Researcher: The target is a GNAT family N-acetyltransferase. Its site spans strands, loops and a helix near the N-terminus, plus neighbouring strands.

Target sequence: MSLGFALLPTSLTDLETLVQMRIAAMRESLERLGRFDPQRARERFAASFAAERCHFILSDGQPAGFIQSQSHGDHLSLQHLYVLPQFQGRGLGAKALEQLLERSANEQLPIHLDALRGSDSNRFYRRLGFVQVGESEWDIHYVRPADPPRA

Starting 90-residue minibinder: GPVPKNFEEYEKVLLLDMKGRLEGFREVNGVKNPEEKVVLAIALFSRNALKEKYKESPLGQKLIDEVYEKLKSIIENEGPEKMIKIIEAQ

Predicted structure:
Amino acid sequence: MSLGFALLPTSLTDLETLVQMRIAAMRESLERLGRFDPQRARERFAASFAAERCHFILSDGQPAGFIQSQSHGDHLSLQHLYVLPQFQGRGLGAKALEQLLERSANEQLPIHLDALRGSDSNRFYRRLGFVQVGESEWDIHYVRPADPPRA
Amino acid sequence: GPVPKNFEEYEKVLLLDMKGRLEGFREVNGVKNPEEKVVLAIALFSRNALKEKYKESPLGQKLIDEVYEKLKSIIENEGPEKMIKIIEAQ
């Protein structure tokens, strides 16, 4: 039996699909925090979406979420990582990050990300070795140092 | 480019979108021939993207879904390898 983990490229015409996936993935957290605003969520995502660096996460052929990252020369950034509620808790986020973690080790570049203040994702990133380096009104800023070079 | 006007033109546009997704899948996953469930997902994502792109066209909404159902049937009844060959021929 195969769980069928795969990454599938996005295109510019996937914007609305990705917006709806992100809203669905964040809704419970944002409502609990009193910050649910789908119009703002749409605007922020549209401003940052880069189809060539974004992939759907598939679990057994089912759309489970998406991931977007970028190289900046002296660091890597994880710009989006969202898993739909019904797929959470299965390790899909960590699995989606494997290529970025491998690149970080191979290129000896740290990974930067921002996580919503108060969300459950903060625990997930800390367990993966991300360390808080700052904060803003809405986000906690994390950096993960590169793993030692592979032999 | 111009708005597709009929079933055949929408089919070509859908298959071209699927071709790009298949090529990207191969690159990122290192797997040449995705299994059936992945080929079905490719078709579904291409359908959704085109429905959004042509959301102002009621004819387009209907034809995209008709094309999608045809391609889905090929995948399910004739196998994902048949669809991969059709995509590659684009």
């Amino acid at each position: 039996m195969s769980l069928g983990f795969a990454l599938l490229p996005t295109s510019l015409t996937d914007l609305e699909t990705l917006v709806q996936m992100r809203i669905a993935a964040m809704r419970e957290s944002l409502e609990r925090l009193g910050r649910f605003d789908p119009q703002r969520a749409r605007e922020r995502f549209a401003a940052s979406f880069a189809a060539e660096r974004c992939h759907f996460i598939l679990s057994d052929g089912q759309p489970a979420g998406f991931i977007q990252s970028q190289s900046h020369g002296d660091h890597l950034s994880l710009q989006h990582l969202y898993v739909l509620p019904q797929f959470q808790g299965r390790g899909l986020g960590a699995k989606a990050l494997e290529q970025l973690l491998e690149r970080s080790a191979n290129e000896q570049l740290p990974i930067h990300l921002d996580a919503l203040r108060g969300s459950d994702s903060n625990r997930f990133y800390r367990r993966l070795g991300f360390v808080q380096v700052g904060e803003s009104e809405w986000d906690i800023h994390y950096v993960r140092p590169a793993d030692p070079p592979r032999a | 480019g111009p708005v597709p006007k009929n079933f055949e033109e929408y089919e070509k546009v859908l298959l071209l979108d699927m071709k790009g997704r298949l090529e990207g899948f191969r690159e990122v996953n290192g797997v040449k021939n995705p299994e059936e469930k992945v080929v079905l997902a490719i078709a579904l994502f291409s359908r959704n993207a085109l429905k959004e792109k042509y959301k102002e066209s009621p004819l387009g909404q209907k034809l995209i879904d008709e094309v999608y159902e045809k391609l889905k049937s090929i995948i399910e009844n004739e196998g994902p390898e048949k669809m991969i060959k059709i995509i590659e021929a684009q």

Modeller: Every structure and binding outcome here is computed, not measured.

Researcher: Binder Phe25 rests on target Leu8, and binder Asn29 hydrogen-bonds to the target's Leu7 backbone. In what direction, if any, would Phe25 to Tyr with Asn29 to Thr move binding?

Modeller: Sharply downward, in the prediction. No reliable binding arrangement emerges, and neither change can be blamed alone.

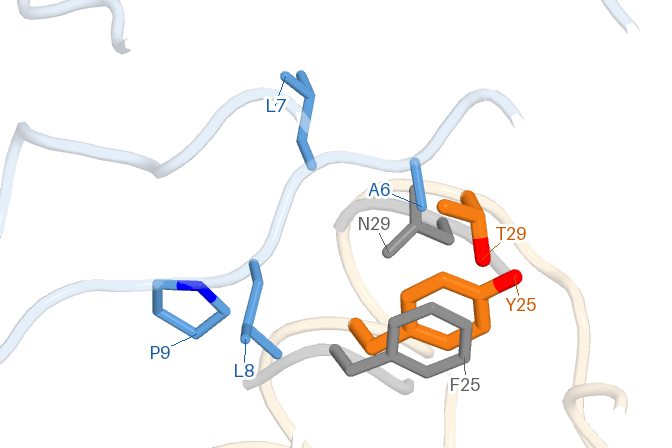
Phe25 to Tyr and Asn29 to Thr near target Leu7 and Leu8, with old side chains gray, new ones orange and target residues blue. In every panel, a dashed line is a polar contact in that particular model; the text goes by what most predictions agree on, which may be fewer bonds.

Researcher: Tell me whether Asn29 to Leu alone, at that same backbone contact, affects binding.

Modeller: It seems to: predicted binding weakens greatly, and the binder's placement becomes uncertain. Leucine's side chain cannot hydrogen-bond, so an anchor is probably lost.

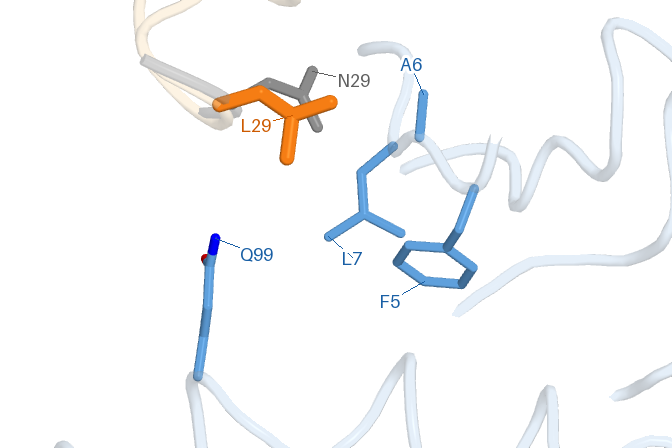
Asn29 to Leu, overlaid on the earlier design's pose, near target Ala6 and Leu7.

Researcher: Binder Gly24 grazes target Pro9. Describe the effect of Gly24 to Asn.

Modeller: Predicted affinity falls. Asparagine settles against Pro9, but hydrogen bonds from binder Arg21 and Val28 to target Pro9 and Gln99 disappear. The added bulk may displace the binder's first helix.

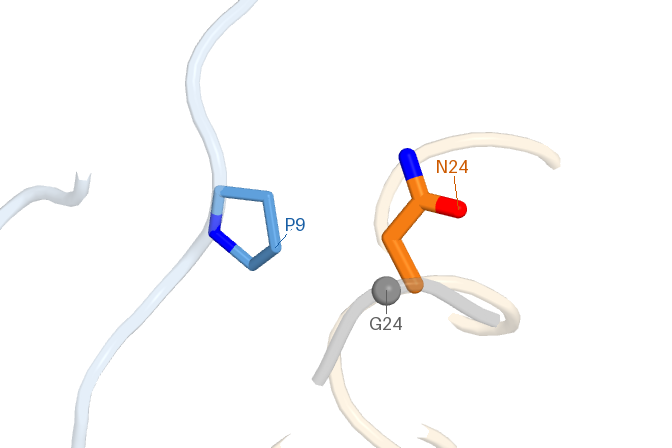
Gly24 to Asn beside target Pro9.

Researcher: Binder Val38 brushes target Leu58, and binder Glu52 lies against target Glu16. With Val38 to Lys and Glu52 to Asp, do we lose affinity?

Modeller: Yes, predicted affinity falls steeply. Lysine meets target Ala6, aspartate scarcely reaches target Thr13 and Glu16, and binder Phe25 leaves target Leu8. Either a charge in greasy surroundings or the shortened acid could be responsible.

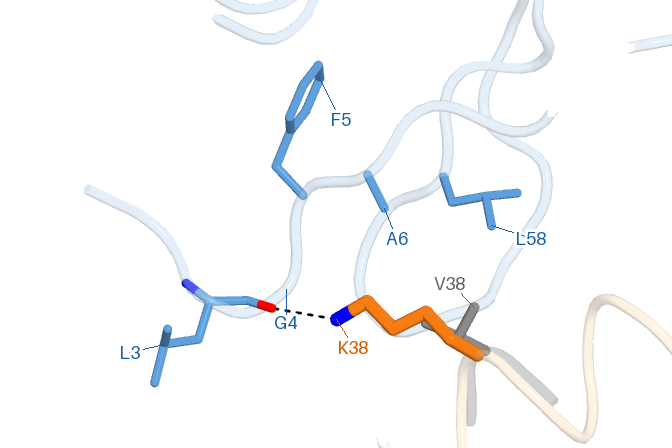
Val38 to Lys near target Ala6 and Leu58.

Researcher: Binder Gly20 lightly touches target Pro9. Which way would Gly20 to Asp move binding?

Modeller: Predicted binding stays about put. Aspartate finds no lasting partner, which may explain the tolerance, although binder Arg21 loses its bond to Pro9. Glycine stays.

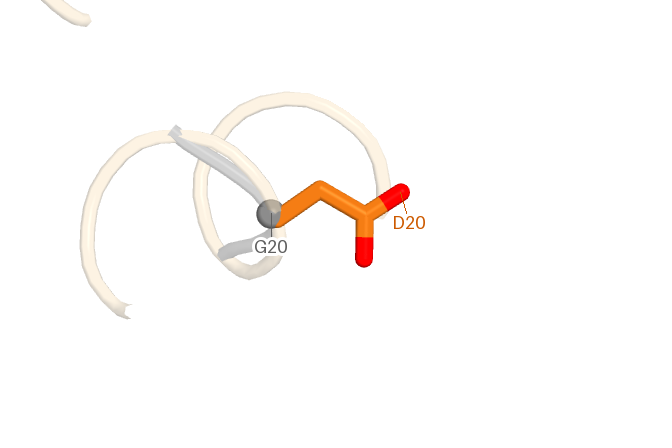
Gly20 to Asp, with no target residue close enough to show.

Researcher: Binder Asn48 has no stable target contact. Tell me whether Asn48 to Glu affects binding.

Modeller: It seems to: predicted binding weakens. Glutamate has no stable partner either, so the contacts don't explain it.

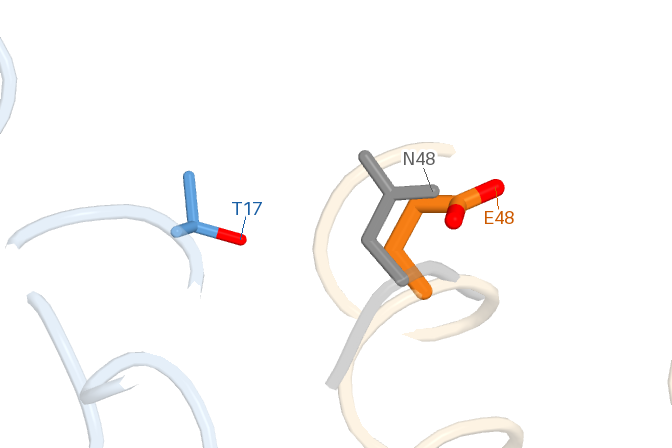
Asn48 to Glu near target Thr17.

Researcher: Back at binder Gly20, beside target Pro9, describe the effect of Gly20 to Ser.

Modeller: Predicted affinity holds about steady. Serine makes no persistent contact, again suggesting a peripheral position, and binder Lys53 slips off target Thr13. The start remains the best design so far.

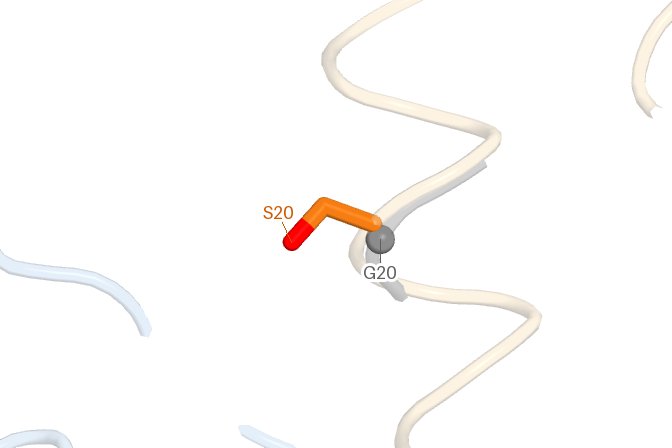
Gly20 to Ser, with no target residue close enough to show.

Researcher: Binder Asp17 skims target Ser11 and Thr13. If we change Asp17 to Ala, do we lose affinity?

Modeller: No, we gain predicted affinity, and the change is kept. Alanine has no steady contact; binder Asn29 picks up target Met1, while binder Phe25 leaves target Leu8. Removing a poorly paired charge may help, but the contacts give no clear explanation.

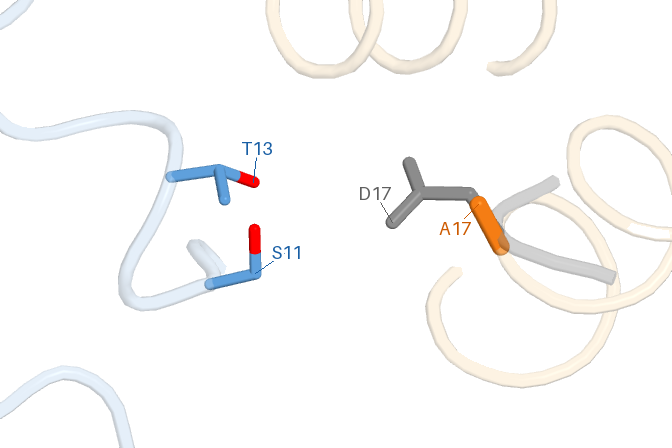
Asp17 to Ala near target Ser11 and Thr13.

Researcher: Binder Arg21 forms a salt bridge with target Asp14 and hydrogen-bonds to the Pro9 backbone. Binder Phe45 covers target Leu8, Phe56, Leu58 and Pro63. Where would Arg21 to Lys with Phe45 to Tyr move binding?

Modeller: Far downward, with no dependable complex predicted. Lysine may fail to reproduce arginine's bonds, or tyrosine's hydroxyl may suit the hydrophobic patch poorly. This trial cannot separate them.

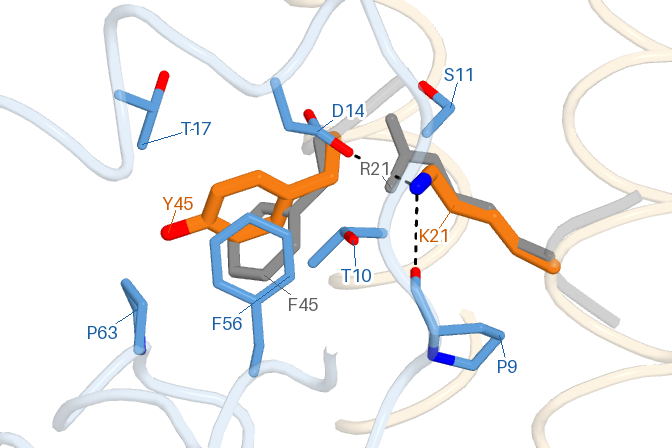
Arg21 to Lys and Phe45 to Tyr near target Pro9, Asp14, Phe56 and Pro63.

Researcher: Tell me whether Arg21 to Ser alone, at that link to target Pro9 and Asp14, affects binding.

Modeller: It seems to: predicted binding weakens greatly. Serine only grazes target Leu8 and Pro9. New contacts elsewhere, including binder Ala41 on target Gly61, apparently cannot replace the salt bridge and hydrogen bond.

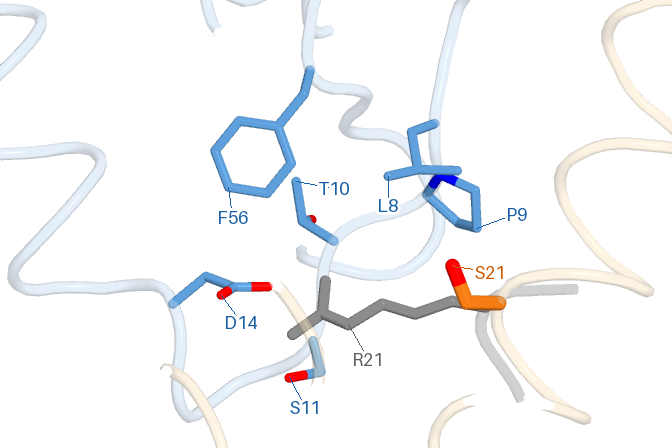
Arg21 to Ser near target Leu8, Pro9 and Asp14.

Researcher: In the best design so far, Val38 just reaches target Ala6. Describe the effect of Val38 to Tyr.

Modeller: Predicted affinity rises, so tyrosine is carried forward. It lies against target Leu3, Ala6, Leu58 and Gly61 and hydrogen-bonds to the Leu3 backbone, probably filling space valine leaves empty. Binder Lys37 also gains a salt bridge with target Asp60.

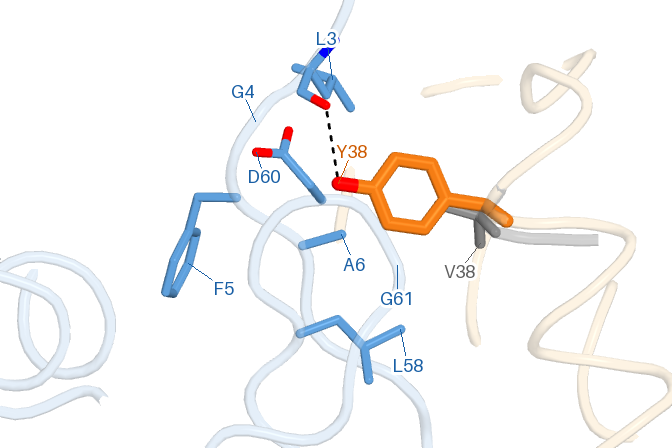
Val38 to Tyr among target Leu3, Ala6, Leu58 and Gly61.

Researcher: Binder Phe45 still covers its hydrophobic patch, while binder Lys53 hardly touches target Thr13. With Phe45 to Ile and Lys53 to Val, do we lose affinity?

Modeller: No, a gain is predicted, and both are kept. Isoleucine retains target Leu8, Phe56 and Pro63, while valine sits against Thr13. Binder Arg21 trades its bond to target Pro9 for contact with Leu8. The smaller side chains may seat the second helix better, though neither earns separate credit.

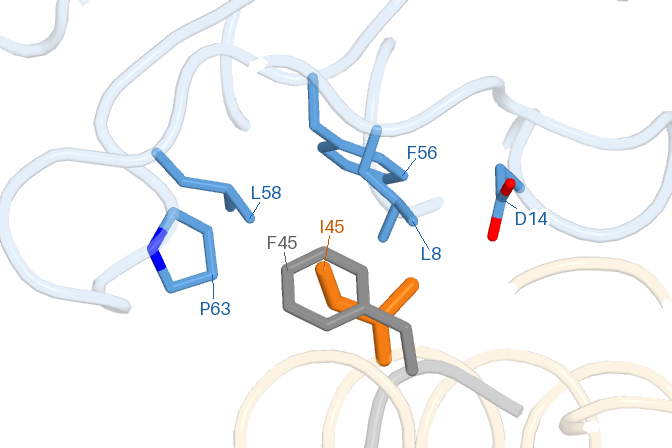
Phe45 to Ile near target Leu8, Phe56 and Pro63.

Researcher: Binder Ile42 and Ile45 share target Leu8, with Ile45 also on Phe56 and Pro63. In what direction would Ile42 to Leu with Ile45 to Tyr move binding?

Modeller: Steeply downward, as modelled. Leucine nearly loses Leu8, while tyrosine covers the patch and adds target Leu58. Binder Arg21 regains its bond to target Pro9 but loses Leu8 and Ser11. Looser packing or a buried hydroxyl could be the cost.

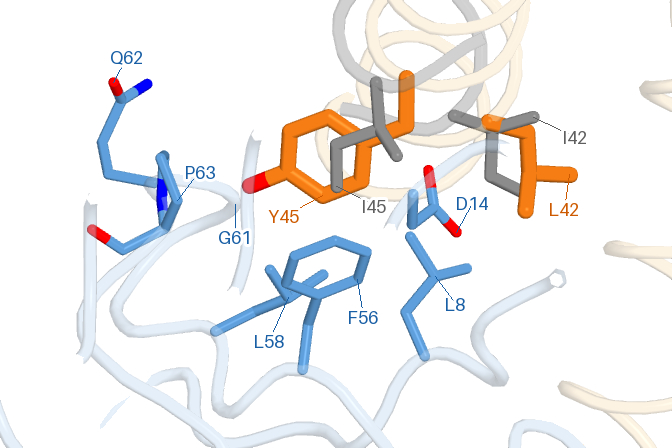
Ile42 to Leu and Ile45 to Tyr near target Leu8, Phe56, Leu58 and Pro63.

Researcher: Val31, in a binder loop, brushes target Leu3, and binder Ala49 sits against target Thr13. Tell me whether Val31 to Lys with Ala49 to Leu affects binding.

Modeller: It seems to: predicted binding weakens severely, leaving no trustworthy placement. Leucine may crowd Thr13, but the lysine could also contribute.

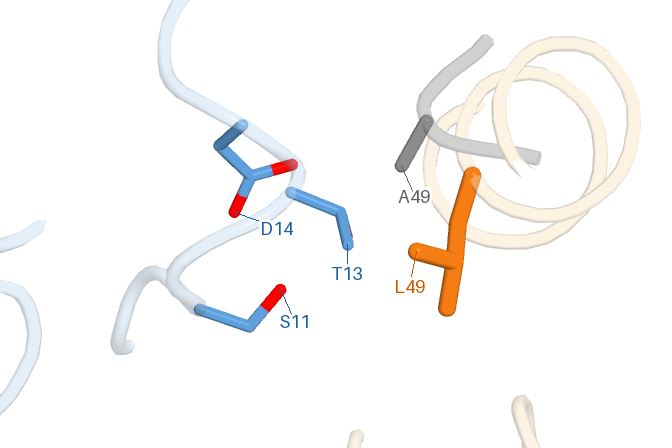
Ala49 to Leu near target Ser11, Thr13 and Asp14.

Researcher: Binder Ile45 occupies the hydrophobic patch, and binder Asn48 now skims target Thr17. Describe the effect of Ile45 to Val with Asn48 to Leu.

Modeller: Predicted affinity holds roughly steady, and neither is adopted. Valine keeps target Leu8 and Phe56 but loses Pro63; leucine only skims Thr17. New contacts, such as binder Ala41 on target Leu58, may compensate.

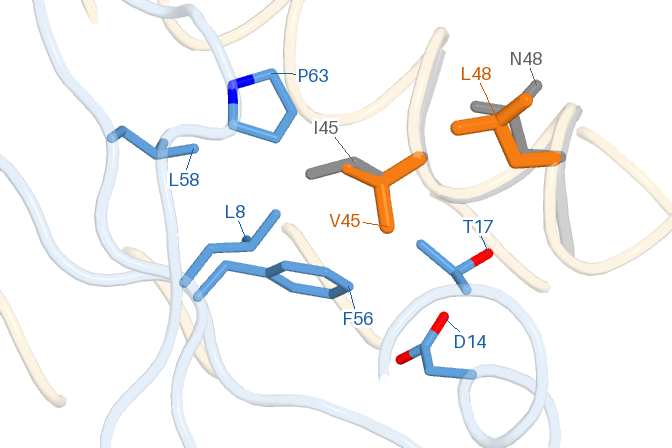
Ile45 to Val and Asn48 to Leu near target Leu8, Thr17 and Phe56.

Researcher: Binder Val28 contacts target Leu7, Pro9 and His55, with a backbone hydrogen bond to Gln99. Binder Glu35 hydrogen-bonds to target Ser2 and the Leu3 backbone. With Val28 to Gln and Glu35 to Gln, do we lose affinity?

Modeller: No, predicted affinity is about the same, and neither is carried forward. Gln28 preserves the packing and hydrogen-bonds to His55 and Gln99, while Gln35 disengages. The gains and losses may cancel, or both may be small.

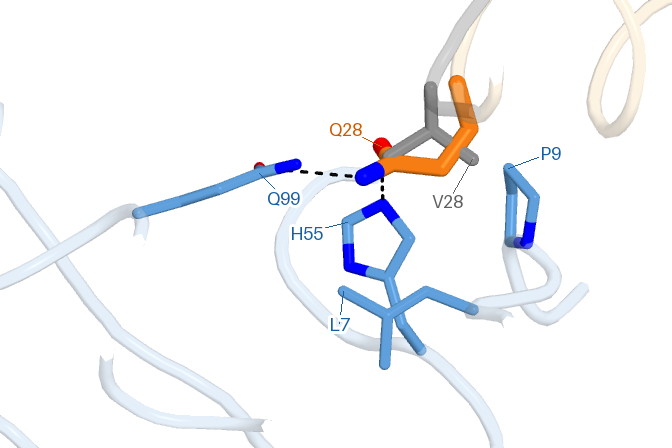
Val28 to Gln near target Leu7, Pro9, His55 and Gln99.

Researcher: Which way would Val28 to Gln alone, against target Leu7, Pro9 and His55, move binding?

Modeller: Neither way; predicted binding stays about put, so valine remains. Glutamine makes the same new bonds, apparently without net benefit. Comparing the two trials suggests binder Glu35 contributes little.

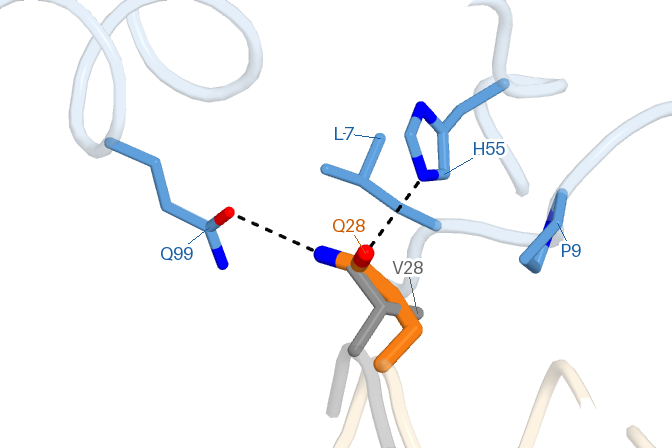
Val28 to Gln alone near target Leu7, Pro9, His55 and Gln99.

Researcher: Which design is best overall?

Modeller: The one carrying Asp17 to Ala, Val38 to Tyr, Phe45 to Ile and Lys53 to Val, predicted to bind far better than the start: GPVPKNFEEYEKVLLLAMKGRLEGFREVNGVKNPEEKYVLAIALISRNALKEVYKESPLGQKLIDEVYEKLKSIIENEGPEKMIKIIEAQ

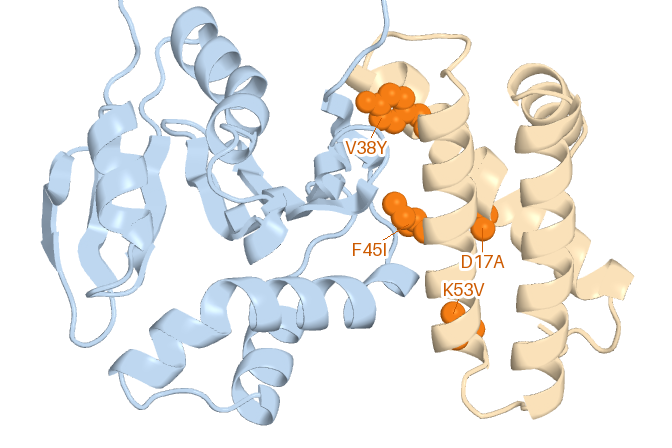
The final complex, with the target pale blue, the binder pale orange and side chains differing from the start as orange spheres.

Researcher: What does this target want from a binder?

Modeller: On the binder's first helix, the predictions favor two polar anchors: Arg21 for target Asp14, and Asn29 for the target's Leu7 backbone. Binder Phe25 and Val28 pack between them, with glutamine tolerated at 28.

On the second helix, they favor Tyr38, reaching target Leu3, Ala6 and Leu58, and branched hydrophobic side chains against target Leu8 and Thr13: binder Ile42, Ile45 and Val53, though that evidence comes from paired changes. Alanine is preferred to aspartate at binder position 17, while 20 is tolerant.

They argue against shortening binder Arg21, replacing Asn29, or placing asparagine at 24 or glutamate at 48. Tyrosine at 45, lysine at 38 and leucine at 49 are suspect too, but each appears only alongside another change.